# Editing an antibody Fv against a Bacillaceae glutaredoxin family protein

Target, a glutaredoxin family protein from Bacillaceae: MKAKEIIVYVSNDCQESRKIMNFLEQLDVMYEKRNISENKAYLTELQRRNIYSTPVVIIDENIILGFQKNKITNLLHYGMLDKNEMG

Starting Fv, numbered sequentially along each chain: VH: EVQLVESGGGLVQPGRSLRLSCTASGFTISNYYTDWVRQAPGKGLEWVAEITSKSFGGHTEYAESVKGRFTISRDDSKSIVYLQMNSLRTEDTALYYCTRLSIGIGGGGLRIYEVVWGKGTTVTVSS VL: DIQMTQSPSSVSASVGDRVTITCRASQSIYIFLNWYQQKPGKAPKLLIYKATILYSGVPSRFSGSGSGTDFTLTISSLQPEDFASYFCQQRYDDEITFGGGTKVEME

This is the structural model for those sequences.
């Protein structure tokens, strides 16, 4: 089973960025954090996609703007077997 | 016995407020999602609001039609979920159900393991 | 929000008929579609979740199919207790939406 690639773009002093990180950590999800306040190349990456705000969650090829809890949870697990189903 | 009992409905004039209560017995309400779903006379179902389980963070969500006017909240010590409805409009006239959902992650996303419905409480907004 | 369009709005059918109800989402909701049944004067009952999975205690004559934007509920052989209204619901995103409903009534 292939693990999903999860990237989260955040910025300093952003309540919504903290909310997404807390939510993913509560779900015990590993992700790559890209802080645009610490590295301007990350800001350039977002601008090339015509995205001008943080936070942004990218799950494989799916781009999610802002804190969207159901969409994030569903896309994190879509197409994966859970532990109970594997036995 | 697991029960959900809605109360607080009634007849009110437009612009006024009501608070609906969803009283739970036989279970710990914070372990579950609670939704409010309404149904206007002779019409279909309309989702209104949700508060997630404590384990999922207790997040609240609202239908666009009620956002800014309605507030869902949960009092764990009393086992009650409230729907505070402000600035009521005639189109808010409906039978209001509360529903308890056991939701977790399974089979590739959010899965519903159990659903319990109340009997509903009627809200009529009329001048 | 994600609009859910059901068709037909009503269907007249007889006991024993195969009944098919469709639901279309305005954007992909993957498999995150539920089906509910409601009889007059009663609260709704969950039939199917995640497009295809029967809820506990639901008869096997009910089945669901589809993914993405197009979904179908099928009753393989209509029983007297199946005359009711049926609603699809998406739980893909945070603003949960129902379809407009389909009334299945006796011919």

All structures, and every verdict on whether an edit strengthened, weakened or preserved binding, were computed rather than measured.

## Trial 1: heavy S55R/G107N and light D94A

Heavy S55R/G107N with light D94A was far inferior to the starting design by the score. Light D94 had formed a salt bridge with target K69 and hydrogen bonds to the backbone of target K69 and N70, none of which an alanine side chain can supply. Heavy S55 had made a backbone hydrogen bond with target Q26, as had heavy G107 with target D82 and E85. The variant could not be placed reliably, and no single edit could be blamed.

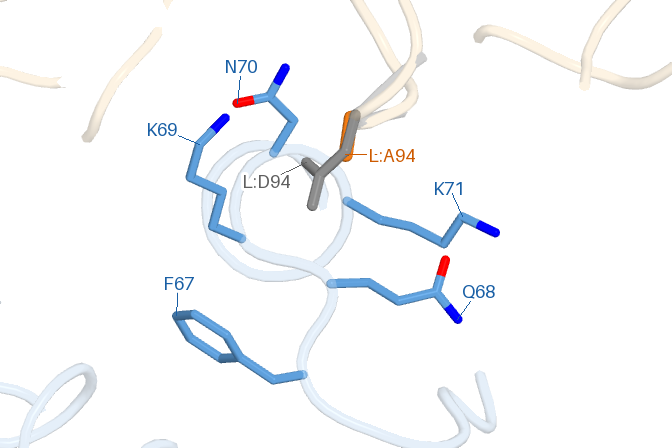
Light D94A overlaid on the earlier pose beside target F67 to K71, with the old side chain gray, the new one orange and target residues blue. The close-ups each come from a single predicted structure, whose polar contacts are dashed; the text counts only contacts that most of the models share.

## Trial 2: heavy I105L/G107P and light Y30Q

Heavy I105L/G107P with light Y30Q was expected to enhance affinity, and this design became the current lead. Heavy I105 had rested against target T73 and H77; in a shifted pose, leucine met target L76 and L81. Heavy P107 gave up glycine's hydrogen bonds, and light Q30 only grazed target N62 and L75, which tyrosine had engaged along with target Y78.

Elsewhere, heavy F56 settled against target L27 and T73, heavy K54 replaced heavy S55 as the partner of target Q26, and heavy L110 lost interactions with target N70 and N74. Better matching of nonpolar surfaces may explain the gain, though no edit was tested alone.

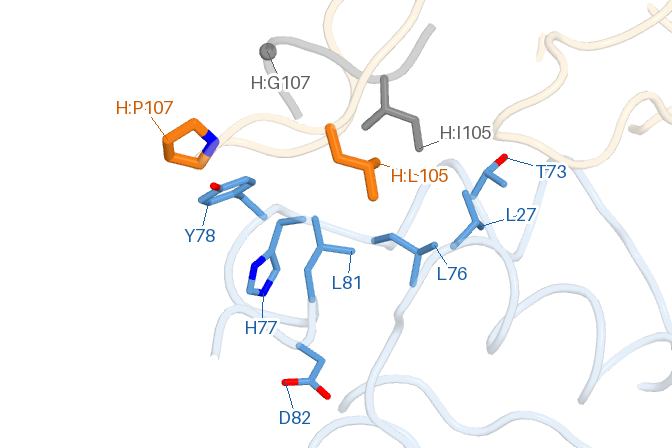
Heavy I105L/G107P with target residues including L76, H77, Y78 and L81.

## Trial 3: heavy G57D

Heavy G57D was expected to reduce affinity greatly relative to the current lead. In CDR-H2, glycine had scarcely reached target Q26, whereas aspartate lay against it and formed a hydrogen bond. Heavy E61 meanwhile lost contact with target K69. These changes hardly explain so large a setback; perhaps the loop needed a backbone conformation that glycine adopts most easily.

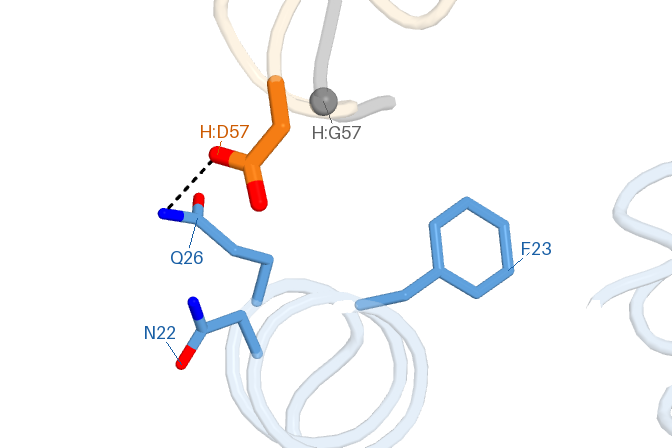
Heavy G57D near target N22, F23 and Q26, with the old binder overlaid on the new pose.

## Trial 4: heavy G109L

By the score, heavy G109L was far inferior. This CDR-H3 glycine had brushed target L76 and H77, while leucine reached target M80. The Fv moved, gaining light-chain contacts with target Y78 and D82 but losing the backbone hydrogen bonds from heavy K54 to target Q26 and heavy G106 to target Y78. The added bulk may have displaced a better arrangement.

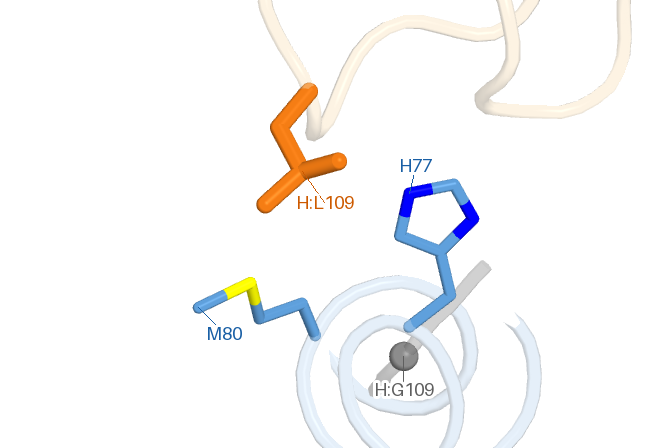
Heavy G109L near target H77 and M80, with the old binder overlaid on the new pose.

## Trial 5: heavy E50R/G109N and light Y92F

A large reduction in affinity was expected from heavy E50R/G109N with light Y92F. Heavy E50 had paired with target K69, so arginine plausibly introduced charge repulsion. However, heavy G109 also gained a side chain, and light Y92, which had leaned on target K71, lost its hydroxyl. No dependable model of the complex emerged to clarify the cause.

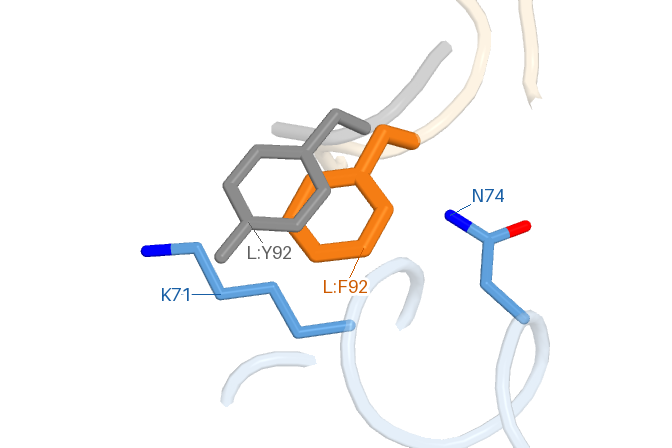
Light Y92F overlaid on the earlier pose beside target K71 and N74.

## Trial 6: heavy F56P

Heavy F56P proved far inferior by the score. The phenyl ring had covered target L27 and T73, bridging two helical segments. Proline lacks that reach and restricts the backbone, so either lost packing or a distorted CDR-H2 could have been responsible. The variant's position on the target remained uncertain.

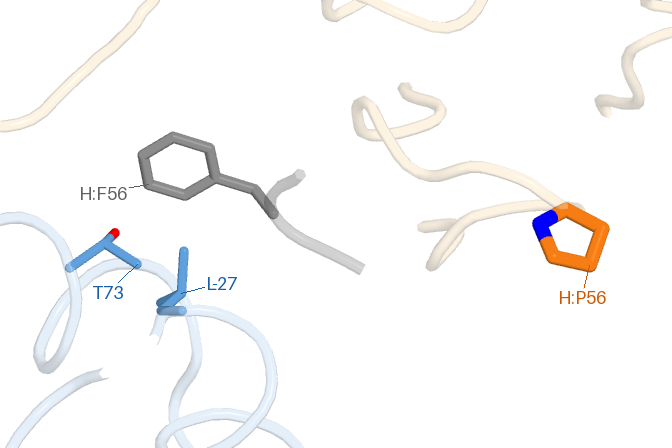
Heavy F56P overlaid on the earlier pose beside target L27 and T73.

## Trial 7: light Y92W

Light Y92W was expected to enhance affinity and was carried into the current lead. Tyrosine at this CDR-L3 position had rested against target K71. Tryptophan spread across target K71, N74 and L75 and made a backbone-to-backbone hydrogen bond with the lysine. Its broader ring probably covered this helix better, outweighing the loss of the hydrogen bond between heavy G106 and target Y78.

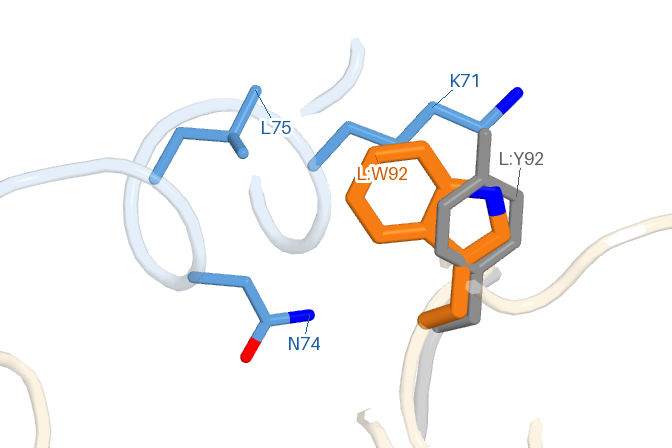
Light Y92W with target K71, N74 and L75.

## Trial 8: heavy L110M and light F32M/D93N

Heavy L110M with light F32M/D93N was inferior to the current lead by the score. Heavy L110 had sat against target T73, but methionine only skimmed that area. Light M32 still met target N74, light N93 kept the backbone hydrogen bond to target N70, and light W92 gained one to target N74. Looser packing by the flexible methionines was a possible cause, though the edits were not separated.

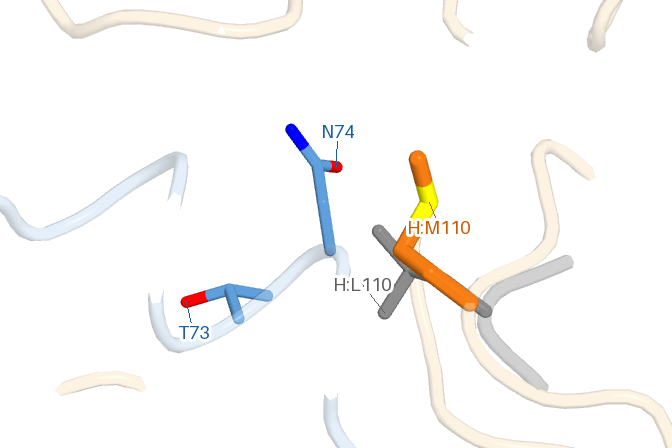
Heavy L110M with target T73 and N74.

## Trial 9: light W92N

Light W92N was expected to reduce affinity sharply. Asparagine made only glancing contact with target N70, K71 and N74, giving up tryptophan's packing and backbone hydrogen bond. A hydrogen bond that light Q30 made to target N62 in the current lead also disappeared. Light D94 regained its salt bridge with target K69, but this apparently could not replace a large aromatic surface.

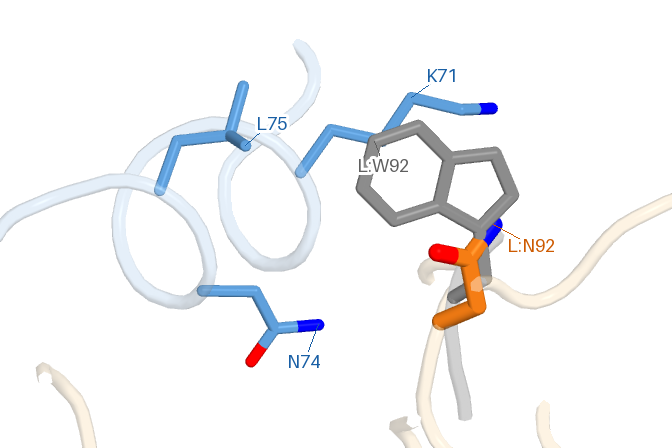
Light W92N with target K71, N74 and L75.

## Trial 10: heavy F56L/G57I/H59D

Heavy F56L/G57I/H59D was far inferior by the score. Heavy H59 had lain against target F23, F67 and K69; aspartate instead formed a salt bridge with target K19, which heavy I57 also contacted. Heavy L56 kept target L27 but exchanged target T73 for F23. The repositioned Fv gained packing against target Y78 and lost the bond from heavy K54 to target Q26. Removing the rings, replacing the glycine, or both could have been costly.

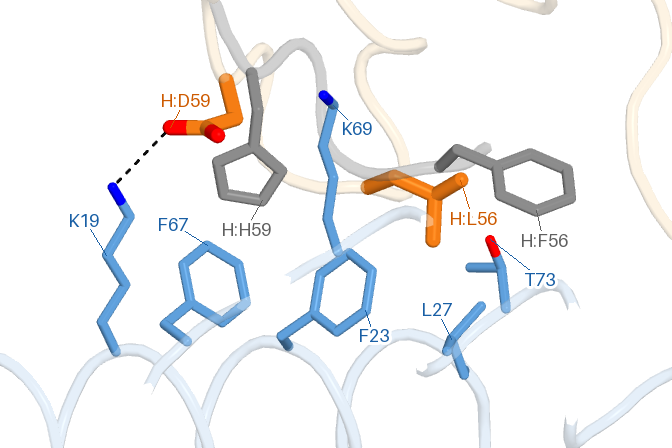
Heavy F56L/H59D with target K19, F23, L27, F67, K69 and T73.

## Trial 11: light F32N

Reduced affinity was expected for light F32N. In CDR-L1, asparagine contacted target N74 as phenylalanine had, but the salt bridge between heavy E50 and target K69 was lost. The small polar side chain may have supported the interface less well than the ring.

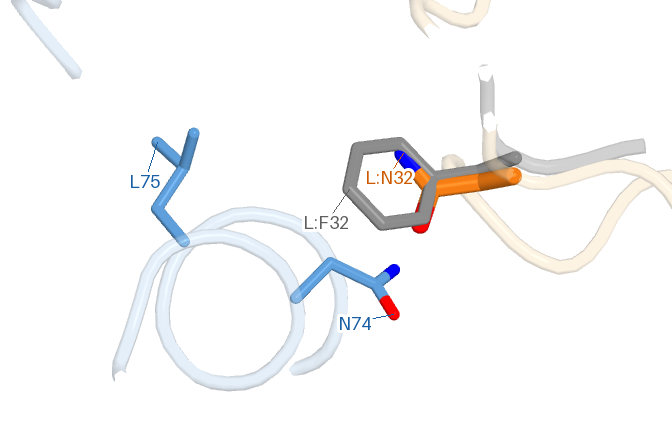
Light F32N with target N74 and L75.

## Trial 12: heavy E50S and light R91Y/D94Y

Heavy E50S with light R91Y/D94Y was inferior by the score, and by a wide margin. Both acidic residues had engaged target K69, and light R91 had made a backbone hydrogen bond to target N74. The variant was modelled on a different patch, with light Y91 against target Q47, light Y94 against target K40 and A41, and heavy S50 just reaching target K40. Removing the carboxylates plausibly undermined recognition of the original site.

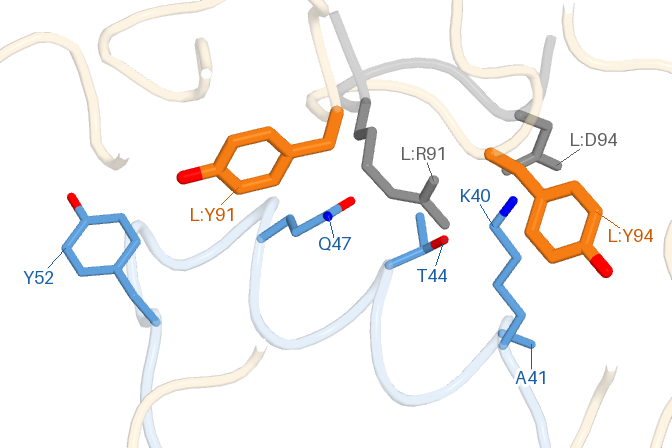
Light R91Y/D94Y near target K40, A41 and Q47, with the old binder overlaid on the new pose.

## Trial 13: light F32L

Light F32L was expected to reduce affinity. Leucine preserved the contact with target N74, so the contacts offered no explanation. Together with the asparagine variant and, less directly, the methionine one, this suggested that a flat aromatic ring mattered beyond hydrophobicity alone.

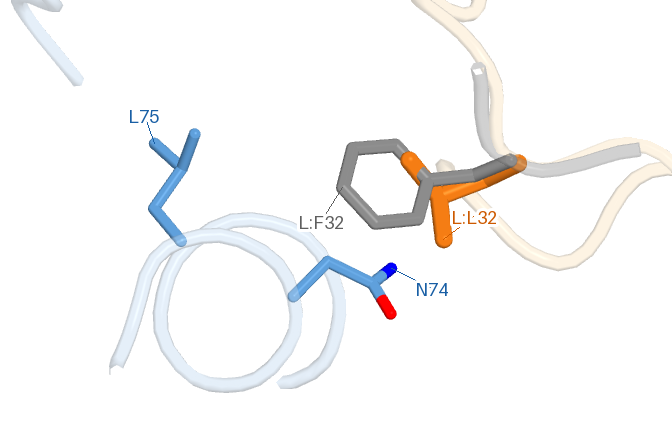
Light F32L with target N74 and L75.

## Trial 14: light T52S

Light T52S was about equivalent by the score and was not retained. Neither residue at this CDR-L2 position made lasting contact with the target, so removing a methyl group presumably mattered little.

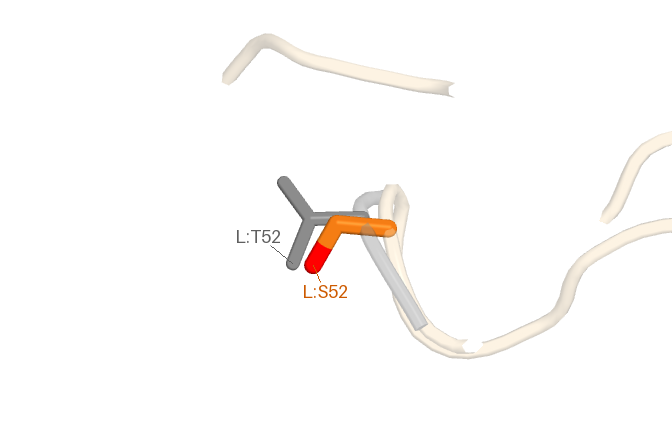
Light T52S, with no target residue near enough to be drawn.

## Trial 15: light R91G

Light R91G was expected to reduce affinity greatly. The backbone hydrogen bond to target N74 survived, while heavy F56 gained contact with target F23 and light D94 with target N70. The contacts therefore did not account for the outcome. Arginine may have supported neighbouring loops, or glycine may have left CDR-L3 too flexible.

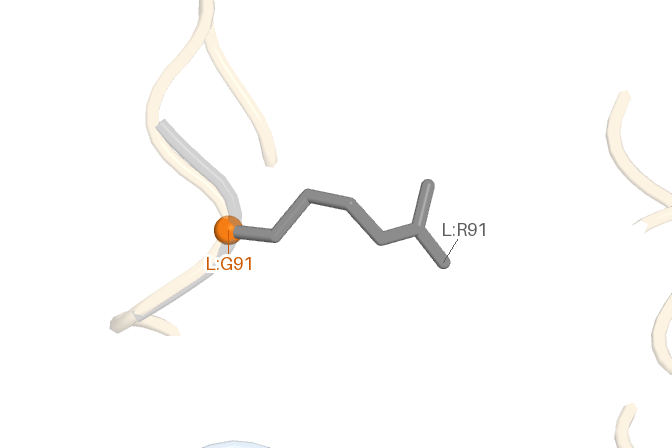
Light R91G, shown without target residues because none is close enough to draw.

## Trial 16: heavy T52V/F56H/L110K

By the score, heavy T52V/F56H/L110K was inferior. Heavy V52 kept threonine's contact with target K69, and heavy H56 kept target L27. Target T73, however, lost its packing from heavy positions 56 and 110, and the new lysine found no consistent partner. As the Fv moved, interactions of heavy K54, H59 and L105 also lapsed. The more polar side chains may have been poor companions for the methyl group of target T73.

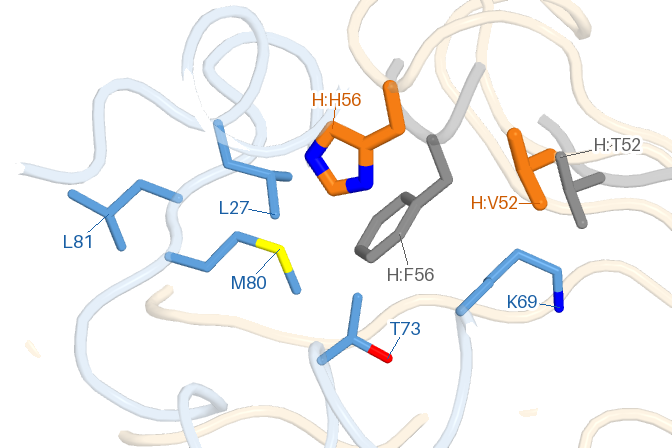
Heavy T52V/F56H with target residues including L27, K69 and T73.

## Trial 17: light I53N

Light I53N was expected to leave affinity essentially unchanged, and the current lead stood. Neither side chain engaged the target persistently, although heavy L105 picked up a contact with target H77. This part of CDR-L2 appeared to lie outside the interface.

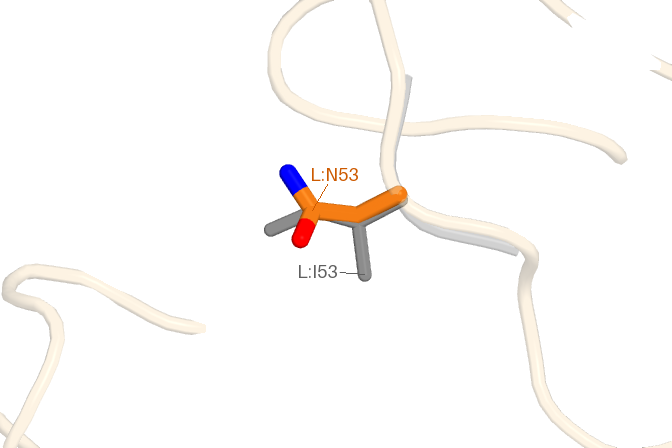
Light I53N, with no target residue within drawing range.

## The resulting design

The best design came from trial 7. It carried heavy I105L/G107P and light Y30Q/Y92W, was superior to the start by the score, and had a confidently predicted interface.

Final Fv: VH: EVQLVESGGGLVQPGRSLRLSCTASGFTISNYYTDWVRQAPGKGLEWVAEITSKSFGGHTEYAESVKGRFTISRDDSKSIVYLQMNSLRTEDTALYYCTRLSIGLGPGGLRIYEVVWGKGTTVTVSS VL: DIQMTQSPSSVSASVGDRVTITCRASQSIQIFLNWYQQKPGKAPKLLIYKATILYSGVPSRFSGSGSGTDFTLTISSLQPEDFASYFCQQRWDDEITFGGGTKVEME

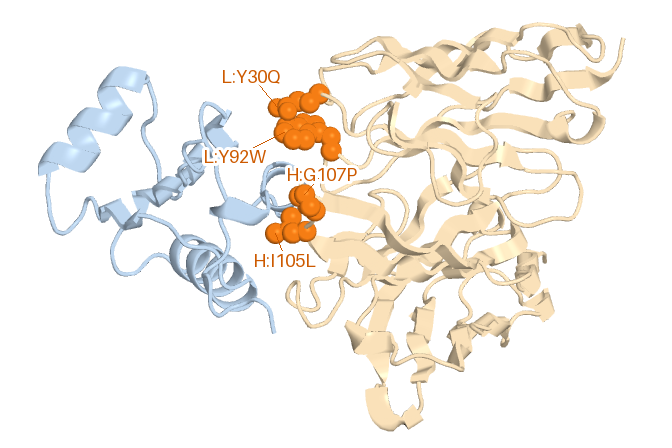
The whole final complex, with the target pale blue, the binder pale orange and side chains that differ from the start as orange spheres.

## What this target wants from a binder

The predictions favored aromatic cover for the target helix bearing K71, N74 and L75: tryptophan at light 92, the only gain traced to a single edit, and phenylalanine at light 32. Around target K69 they favored acidic partners, with heavy E50 meeting its charge and light D94 its backbone, although both were edited only in combinations. Light residues 91 to 93 added backbone hydrogen bonds.

On the heavy chain, the preferred packing came from rings and leucines: heavy F56 against target L27 and T73, heavy H59 against target F23, F67 and K69, heavy L105 against target L76, and heavy L110 against target T73.

The predictions disfavored giving up the interface rings, removing the acids around target K69, enlarging heavy G57 or G109, and replacing light R91 with glycine. A new hydrogen bond or salt bridge did not by itself ensure better predicted affinity.